# Designing a nanobody against the flagellar secretion chaperone FliS

The target is FliS from Bacillaceae: MEVITEEYIIQKSSQELTALLYEGLISRFEEALIQIGQKDMVGANKSLQRANDILCRLGAGLRYEAGPIAENLDSLYNYMAAVTIQANLRKDTEQIKHLKELTETIATTWKAALDKKEQGAAQSVMQKVFAYESHVMRTKI

The starting nanobody, numbered sequentially along its chain, is: QLQLVESGGGLVQAGGSMRLSCAASRNIGYNPVGWHRQAPGKQRELVAKIFLGLTDYADSVKGRFTISRDNTKNTVYLQMNSLKVEDTAVYYCAATDTVTRKDYWGQGTQVTVSS

Structure prediction before any mutation:
């Protein structure tokens, strides 16, 4: 029972840390939008750099998991990091709004999976992101 | 602007194989991409899609068709095996710009499966 209890605590802590990182990421995108609106480009740059740091930490958290779902989630974080870098270079508020909306979708999906105590929060996130980002999928499969 | 050009279509006997290519004018490694088809007199349907390592297929092609991506060539492929007469259609490649949510379509390539 100690192994099961310890594994549960470790898994729960990692999942809760991930949820906190998603909230931090949302906050950094919102800060950048406000700062650009105030013409504080130095502040926006710092906020978006911190967003990239959070995305790196999310990716680093996957080092201890193997399999296609972890690889897909790593690809998602890399995708978001690439868009964040471009948005920062251009101070592109539409890209930042998209990143914030995407992160909100991820965070909501992750939290719902945690609240139901379901394993597979990452799989749920990837399926939701796949649906959200795949506008070519408007025609039913 | 994003341009998509399909190639690889043609005539094939039932049971045969064919690979379609969708060449993009720029990197689409981070864009959702789908293959659609439209048979004569029917509505256009999505048959396969790919994004960030995830793929999905219509039930009618599952197990026979494989979508894949070569990011070094900005190209997405549709490998079609065990072709059936009902696979006869014009096949279209489409990609979504995830920021603007605008869809871009190729011109289509004809696939004809003869019995």
């Amino acid at each position: 029972m100690e192994v099961i209890t310890e594994e549960y605590i470790i898994q729960k802590s990692s999942q809760e840390l991930t949820a906190l990182l998603y909230e931090g990421l949302i906050s950094r995108f919102e800060e950048a939008l406000i700062q650009i609106g105030q013409k504080d480009m130095v502040g926006a740059n710092k906020s978006l750099q911190r967003a990239n740091d959070i995305l790196c930490r999310l990716g680093a958290g996957l080092r201890y998991e193997a399999g296609p779902i972890a690889e897909n989630l790593d690809s998602l974080y890399n995708y978001m990091a690439a868009v964040t870098i471009q948005a920062n270079l251009r101070k592109d508020t539409e890209q930042i709004k998209h990143l914030k909306e995407l992160t909100e979708t991820i965070a909501t999906t992750w939290k719902a999976a945690l609240d139901k105590k379901e394993q597979g929060a990452a799989q749920s996130v990837m399926q939701k992101v796949f649906a959200y980002e795949s506008h070519v999928m408007r025609t039913k499969i | 602007q994003l341009q998509l050009v399909e190639s690889g279509g043609g005539l094939v006997q039932a049971g045969g194989s064919m690979r379609l290519s969708c060449a993009a004018s720029r990197n689409i490694g981070y864009n959702p991409v789908g293959w659609h088809r439209q048979a004569p007199g029917k509505q256009r349907e999505l048959v396969a899609k790919i994004f960030l390592g995830l793929t999905d297929y219509a039930d009618s092609v599952k197990g026979r068709f494989t979508i894949s991506r070569d990011n070094t060539k900005n190209t997405v492929y549709l490998q079609m095996n065990s072709l059936k007469v009902e696979d006869t259609a014009v096949y279209y490649c489409a990609a979504t710009d995830t920021v603007t949510r605008k869809d871009y379509w190729g011109q289509g390539t004809q696939v004809t499966v003869s019995s």

All structures and outcomes here are computed predictions, not measurements.

## Design 1

Binder V99, in CDR3, touches target Q95. What follows from V to P at position 99?

Prediction: The mutation is predicted to destabilize the complex, so the starting design remains the parent. No reliable pose emerges. Proline restricts the backbone, which may not suit the loop in this sequence.

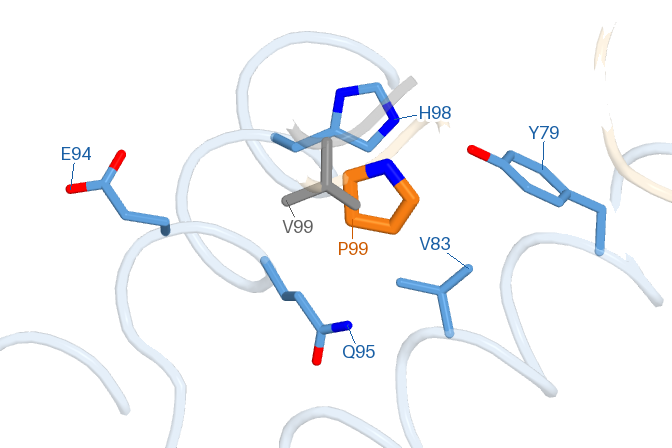
V to P at position 99 near target V83 and Q95, with the old side chain gray, the new one orange and target residues blue. Each close-up shows one of several predicted models, with close polar atoms joined by dashes; only those that persist from model to model count as bonds in the text.

## Design 2

In CDR2, binder L52 rests against target S75 and L76. How does L to F at position 52 fare?

Prediction: A less stable complex is expected, and the parent stays. The binding geometry is uncertain, but a rigid ring may fit this helical surface less well than leucine.

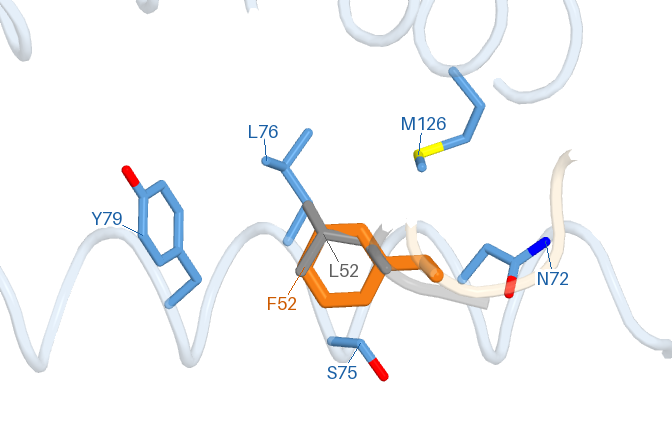
L to F at position 52, beside target S75, L76 and Y79.

## Design 3

Binder Y30 meets target Y79 and A82, binder D56 meets target F130, and binder D103 grazes target H135, V136 and R138. What happens with Y to H at position 30, D to I at position 56 and D to Y at position 103?

Prediction: Together they are predicted to destabilize the complex greatly, and none is kept. There is no dependable pose to show why.

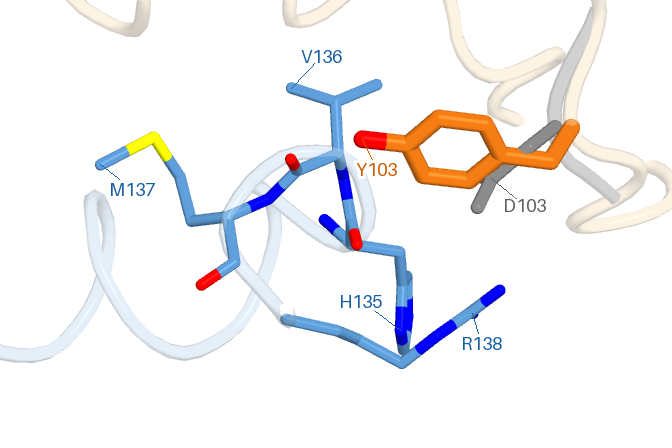
D to Y at position 103, laid onto the parent's pose near target H135, V136 and R138.

## Design 4

Binder P32 touches target E133 and S134. Binder T96 touches target H135 and hydrogen-bonds to the V136 backbone, while binder V99 meets target Q95. What about P to I at position 32, T to V at position 96 and V to P at position 99?

Prediction: The combination is predicted to stabilize the complex and becomes the parent. I32 contacts target E133 and M137, V96 target M137 and I141, and P99 target V83 and Q95. Binder K49 gains a hydrogen bond to target S134, and binder R101 moves from target H135 to V136.

Nonpolar packing around target M137 may help, though no mutation can take sole credit. P99 was unfavorable alone, so its effect may depend on its neighbors.

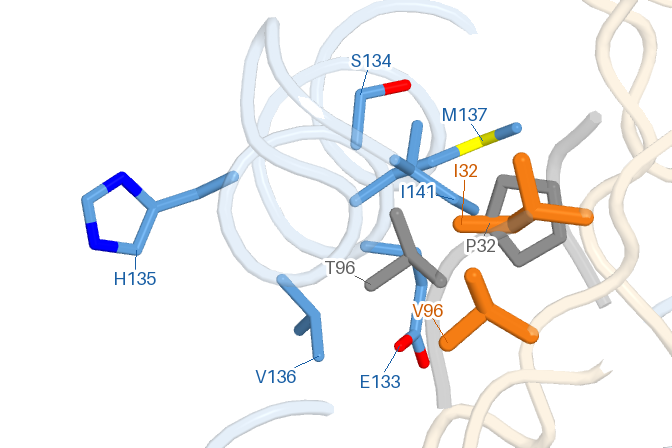
P to I at position 32 and T to V at position 96, with target E133, M137 and I141.

## Design 5

Binder T98 hydrogen-bonds to target Y79 and touches E133. What does T to P at position 98 do?

Prediction: The modelled complex is stabilized, and P98 is carried forward. The hydrogen bond disappears, but proline lies against target Y79 and E133. Ring packing and a stiffer CDR3 may outweigh that loss.

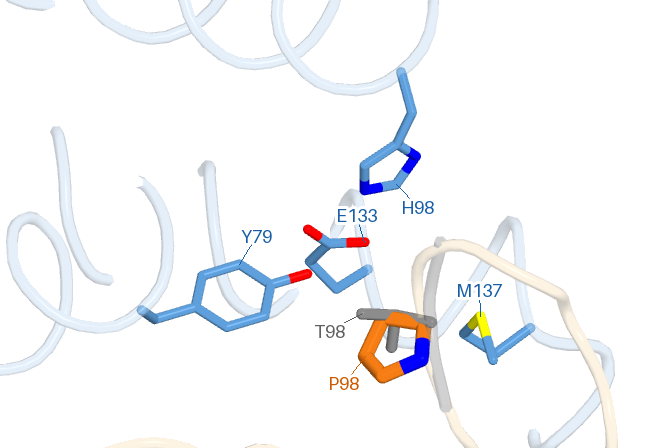
T to P at position 98, beside target Y79 and E133.

## Design 6

Binder Y30 now contacts target N78, Y79 and A82; L54 contacts target M126 and F130; and P99 contacts target V83, Q95 and H98. What comes of Y to L at position 30, L to S at position 54 and P to V at position 99?

Prediction: Strong destabilization is predicted, so the parent stands. The nanobody cannot be placed confidently. Lost aromatic and nonpolar surface is one possible cause.

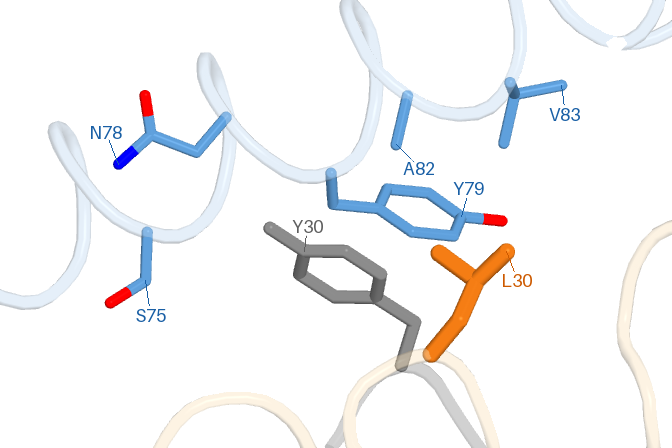
Y to L at position 30, overlaid on the parent's pose near target N78, Y79 and A82.

## Design 7

Binder Y30 and P99 have those same partners, and binder V96 touches target M137. How do Y to F at position 30, V to T at position 96 and P to V at position 99 fare?

Prediction: They are predicted to destabilize the complex and are dropped. F30 and T96 keep their partners, while V99 touches target Q86 and makes a backbone hydrogen bond with Q95. Binder I32, L46 and K49 gain contacts with target T139. These may not offset losing proline's fit against target V83 and H98, or placing a hydroxyl beside M137.

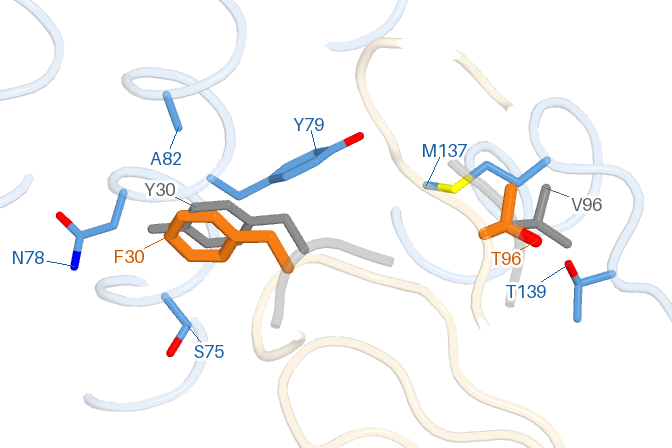
Y to F at position 30 and V to T at position 96, with target Y79, M137 and T139.

## Design 8

Binder T100 only brushes target Q95. What is the effect of T to Y at position 100?

Prediction: The computed complex is destabilized, and T100 stays. Tyrosine makes fuller contact with target Q95, so the contacts do not explain the result.

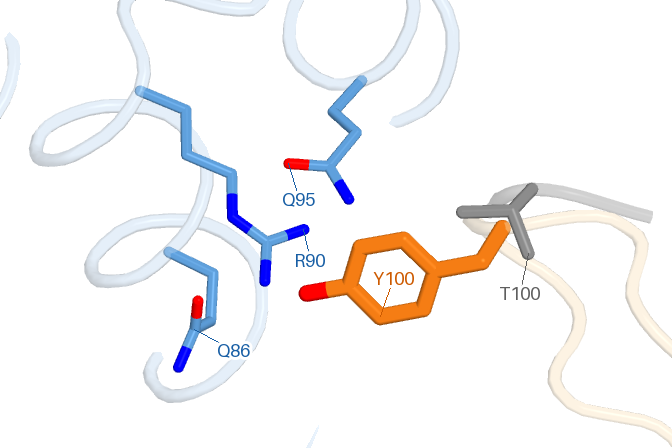
T to Y at position 100, near target Q86, R90 and Q95.

## Design 9

Binder Y30 lies on target N78, Y79 and A82, I32 meets target E133 and M137, and T55 skims target F130. What follows from Y to V at position 30, I to R at position 32 and T to L at position 55?

Prediction: This set is expected to destabilize the complex sharply and is discarded. No trustworthy pose results. Removing a ring or bringing charge beside target M137 could contribute.

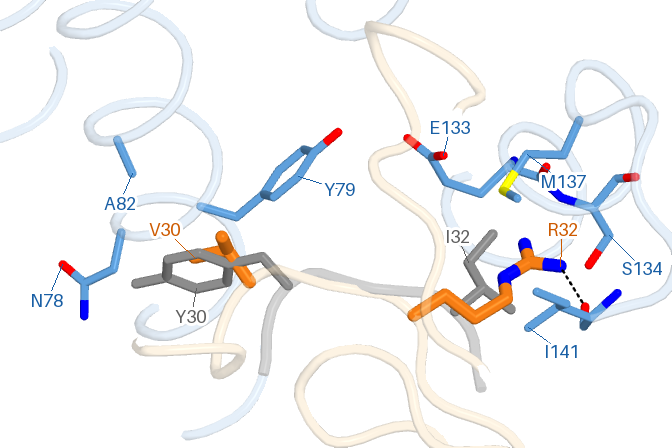
I to R at position 32 and Y to V at position 30, with target Y79, E133 and M137.

## Design 10

Binder R101 leans on target V136. What about R to F at position 101?

Prediction: A large destabilization is predicted, and R101 is retained. The pose is unresolved, but arginine's charge or flexible reach may matter at this CDR3 site.

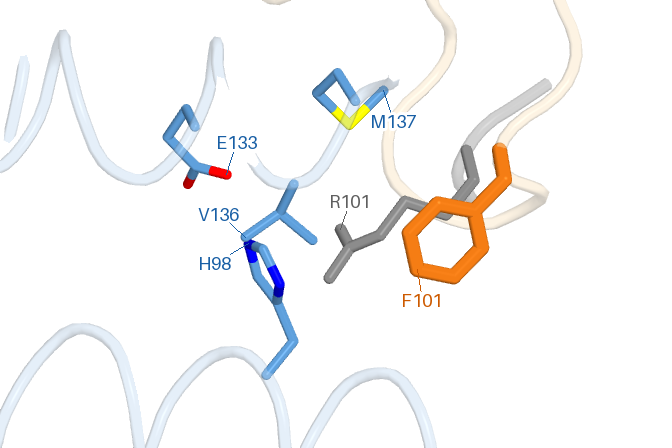
R to F at position 101, placed on the parent's pose near target E133 and V136.

## Design 11

Binder Y30 touches target N78, Y79 and A82; F51 touches target Y79, F130 and E133; and P99 touches target V83, Q95 and H98. What happens with Y to F at position 30, F to Y at position 51 and P to Q at position 99?

Prediction: The mutations are predicted to destabilize the complex greatly, leaving the parent unchanged. F30 retains only target Y79, which binder Y51 and L52 both lose. Q99 touches target V83 and hydrogen-bonds to Q95. Thinner packing around target Y79 may outweigh that bond.

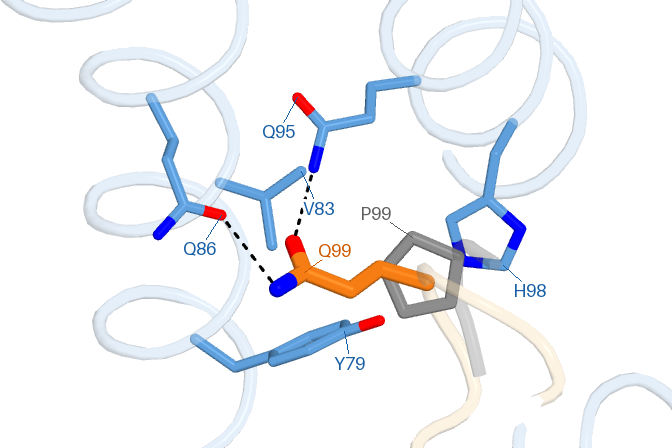
P to Q at position 99, beside target V83, Q95 and H98.

## Design 12

Binder L54 sits against target M126 and F130. How does L to F at position 54 fare?

Prediction: It destabilizes the modelled complex, so leucine stays. The ring keeps both partners and adds target N72 and Q127. Touching more residues need not mean fitting better, and leucine's shape may suit this patch more closely.

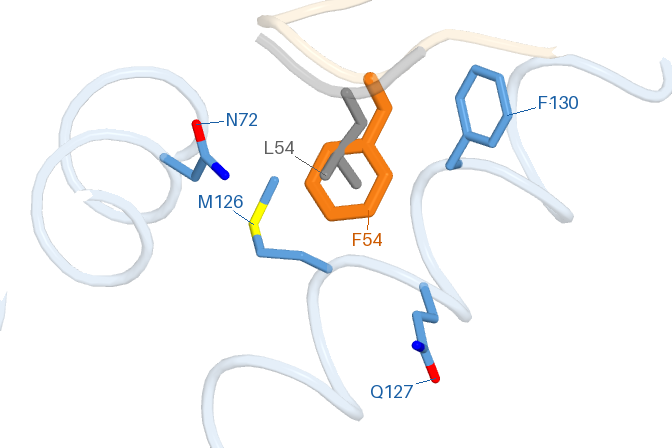
L to F at position 54, with target N72, M126, Q127 and F130.

## Design 13

In CDR1, binder I32 contacts target E133 and M137. What does I to F at position 32 do?

Prediction: Destabilization is expected, and I32 remains. F32 additionally reaches target F130 and S134, and binder R101 reaches target K140. The contacts offer no clear cause, although the ring may be too bulky.

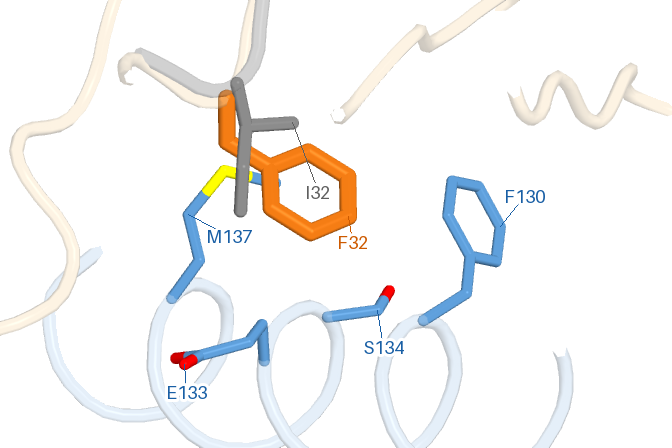
I to F at position 32, among target F130, E133, S134 and M137.

## Design 14

Binder G53 grazes target N72, D56 touches target F130, and P98 meets target Y79 and E133. What comes of G to S at position 53, D to F at position 56 and P to H at position 98?

Prediction: The complex is predicted to be strongly destabilized, and all three are dropped. S53 hydrogen-bonds to target N72, F56 stays on target F130, and binder H98 hydrogen-bonds to target Y79 and H98. However, the pose shifts, separating binder P99 from target V83 and binder R101 from target V136. The new bonds may come at the expense of overall fit.

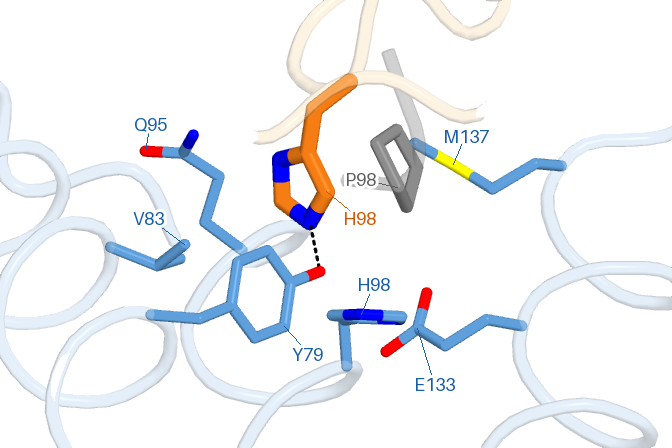
P to H at position 98, near target Y79, V83 and H98.

## Design 15

Binder L52 nestles against target S75, L76 and Y79. What about L to V at position 52?

Prediction: This mutation is predicted to destabilize the complex greatly, so L52 is kept. Valine touches target S75 and M126 but loses L76 and Y79. Since phenylalanine was also unfavorable, the site seems to need leucine's reach without extra bulk.

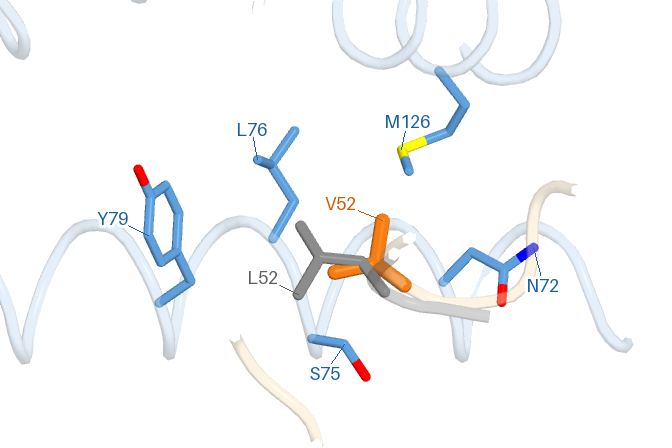
L to V at position 52, with target S75, L76, Y79 and M126.

## Design 16

Binder V33, in CDR1, has no consistent contact with the target. What follows from V to M at position 33?

Prediction: Methionine is predicted to stabilize the complex and joins the parent. It only brushes target M137, and binder I32 loses target E133. However, binder H36 gains contact with target M137 and a hydrogen bond to the R138 backbone, while binder R44 pairs backbone to backbone with target I141. The benefit may be indirect, settling the target's tail against the framework.

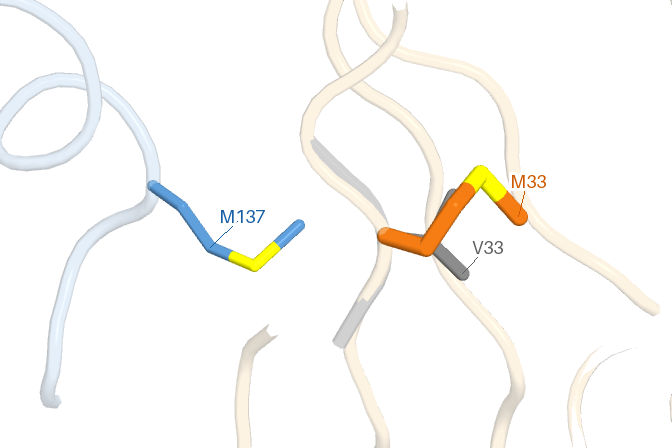
V to M at position 33, near target M137.

## Design 17

Binder L54 now touches target N72, M126, Q127 and F130. How does L to T at position 54 fare?

Prediction: The computed complex is destabilized, and the parent stands. Threonine retains only target F130. Binder I32 and D103 gain target E133 and K140 respectively, but framework hydrogen bonds to target R138, T139 and I141 vanish. Together with the phenylalanine result, this suggests a preference for a medium-sized aliphatic side chain.

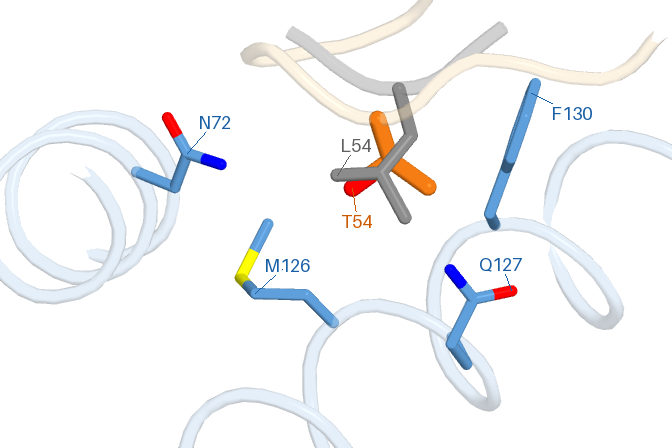
L to T at position 54, with target N72, M126, Q127 and F130.

## What FliS wants from a binder

The best overall is design 16, which carries I32, M33, V96, P98 and P99 and is predicted to form a far more stable complex than the start: QLQLVESGGGLVQAGGSMRLSCAASRNIGYNIMGWHRQAPGKQRELVAKIFLGLTDYADSVKGRFTISRDNTKNTVYLQMNSLKVEDTAVYYCAAVDPPTRKDYWGQGTQVTVSS

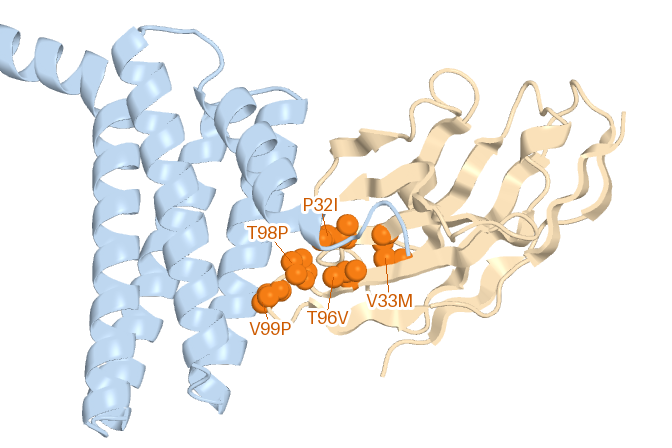
The final complex, with the target pale blue, the binder pale orange and side chains that differ from the start as orange spheres.

On the target's helices, the predictions favor closely fitted nonpolar side chains: binder L52 against target L76 and Y79, and binder L54 against target M126 and F130. The binder's aromatic Y30 and F51 also meet target Y79, though they were changed only in combinations. Proline is favored at binder position 98, while support for P99 depends on context.

Near the target's tail, the predictions favor aliphatic binder I32 and V96, introduced together, around target M137, with binder M33 nearby and R101 beside target V136. Binder K49 hydrogen-bonds to target S134, and framework H36, R44 and L46 hold the tail's backbone.

The predictions disfavor phenylalanine at binder positions 32, 52, 54 and 101, tyrosine at 100, and shorter side chains at 52 and 54. They also caution against adding contacts or hydrogen bonds at the cost of the existing fit.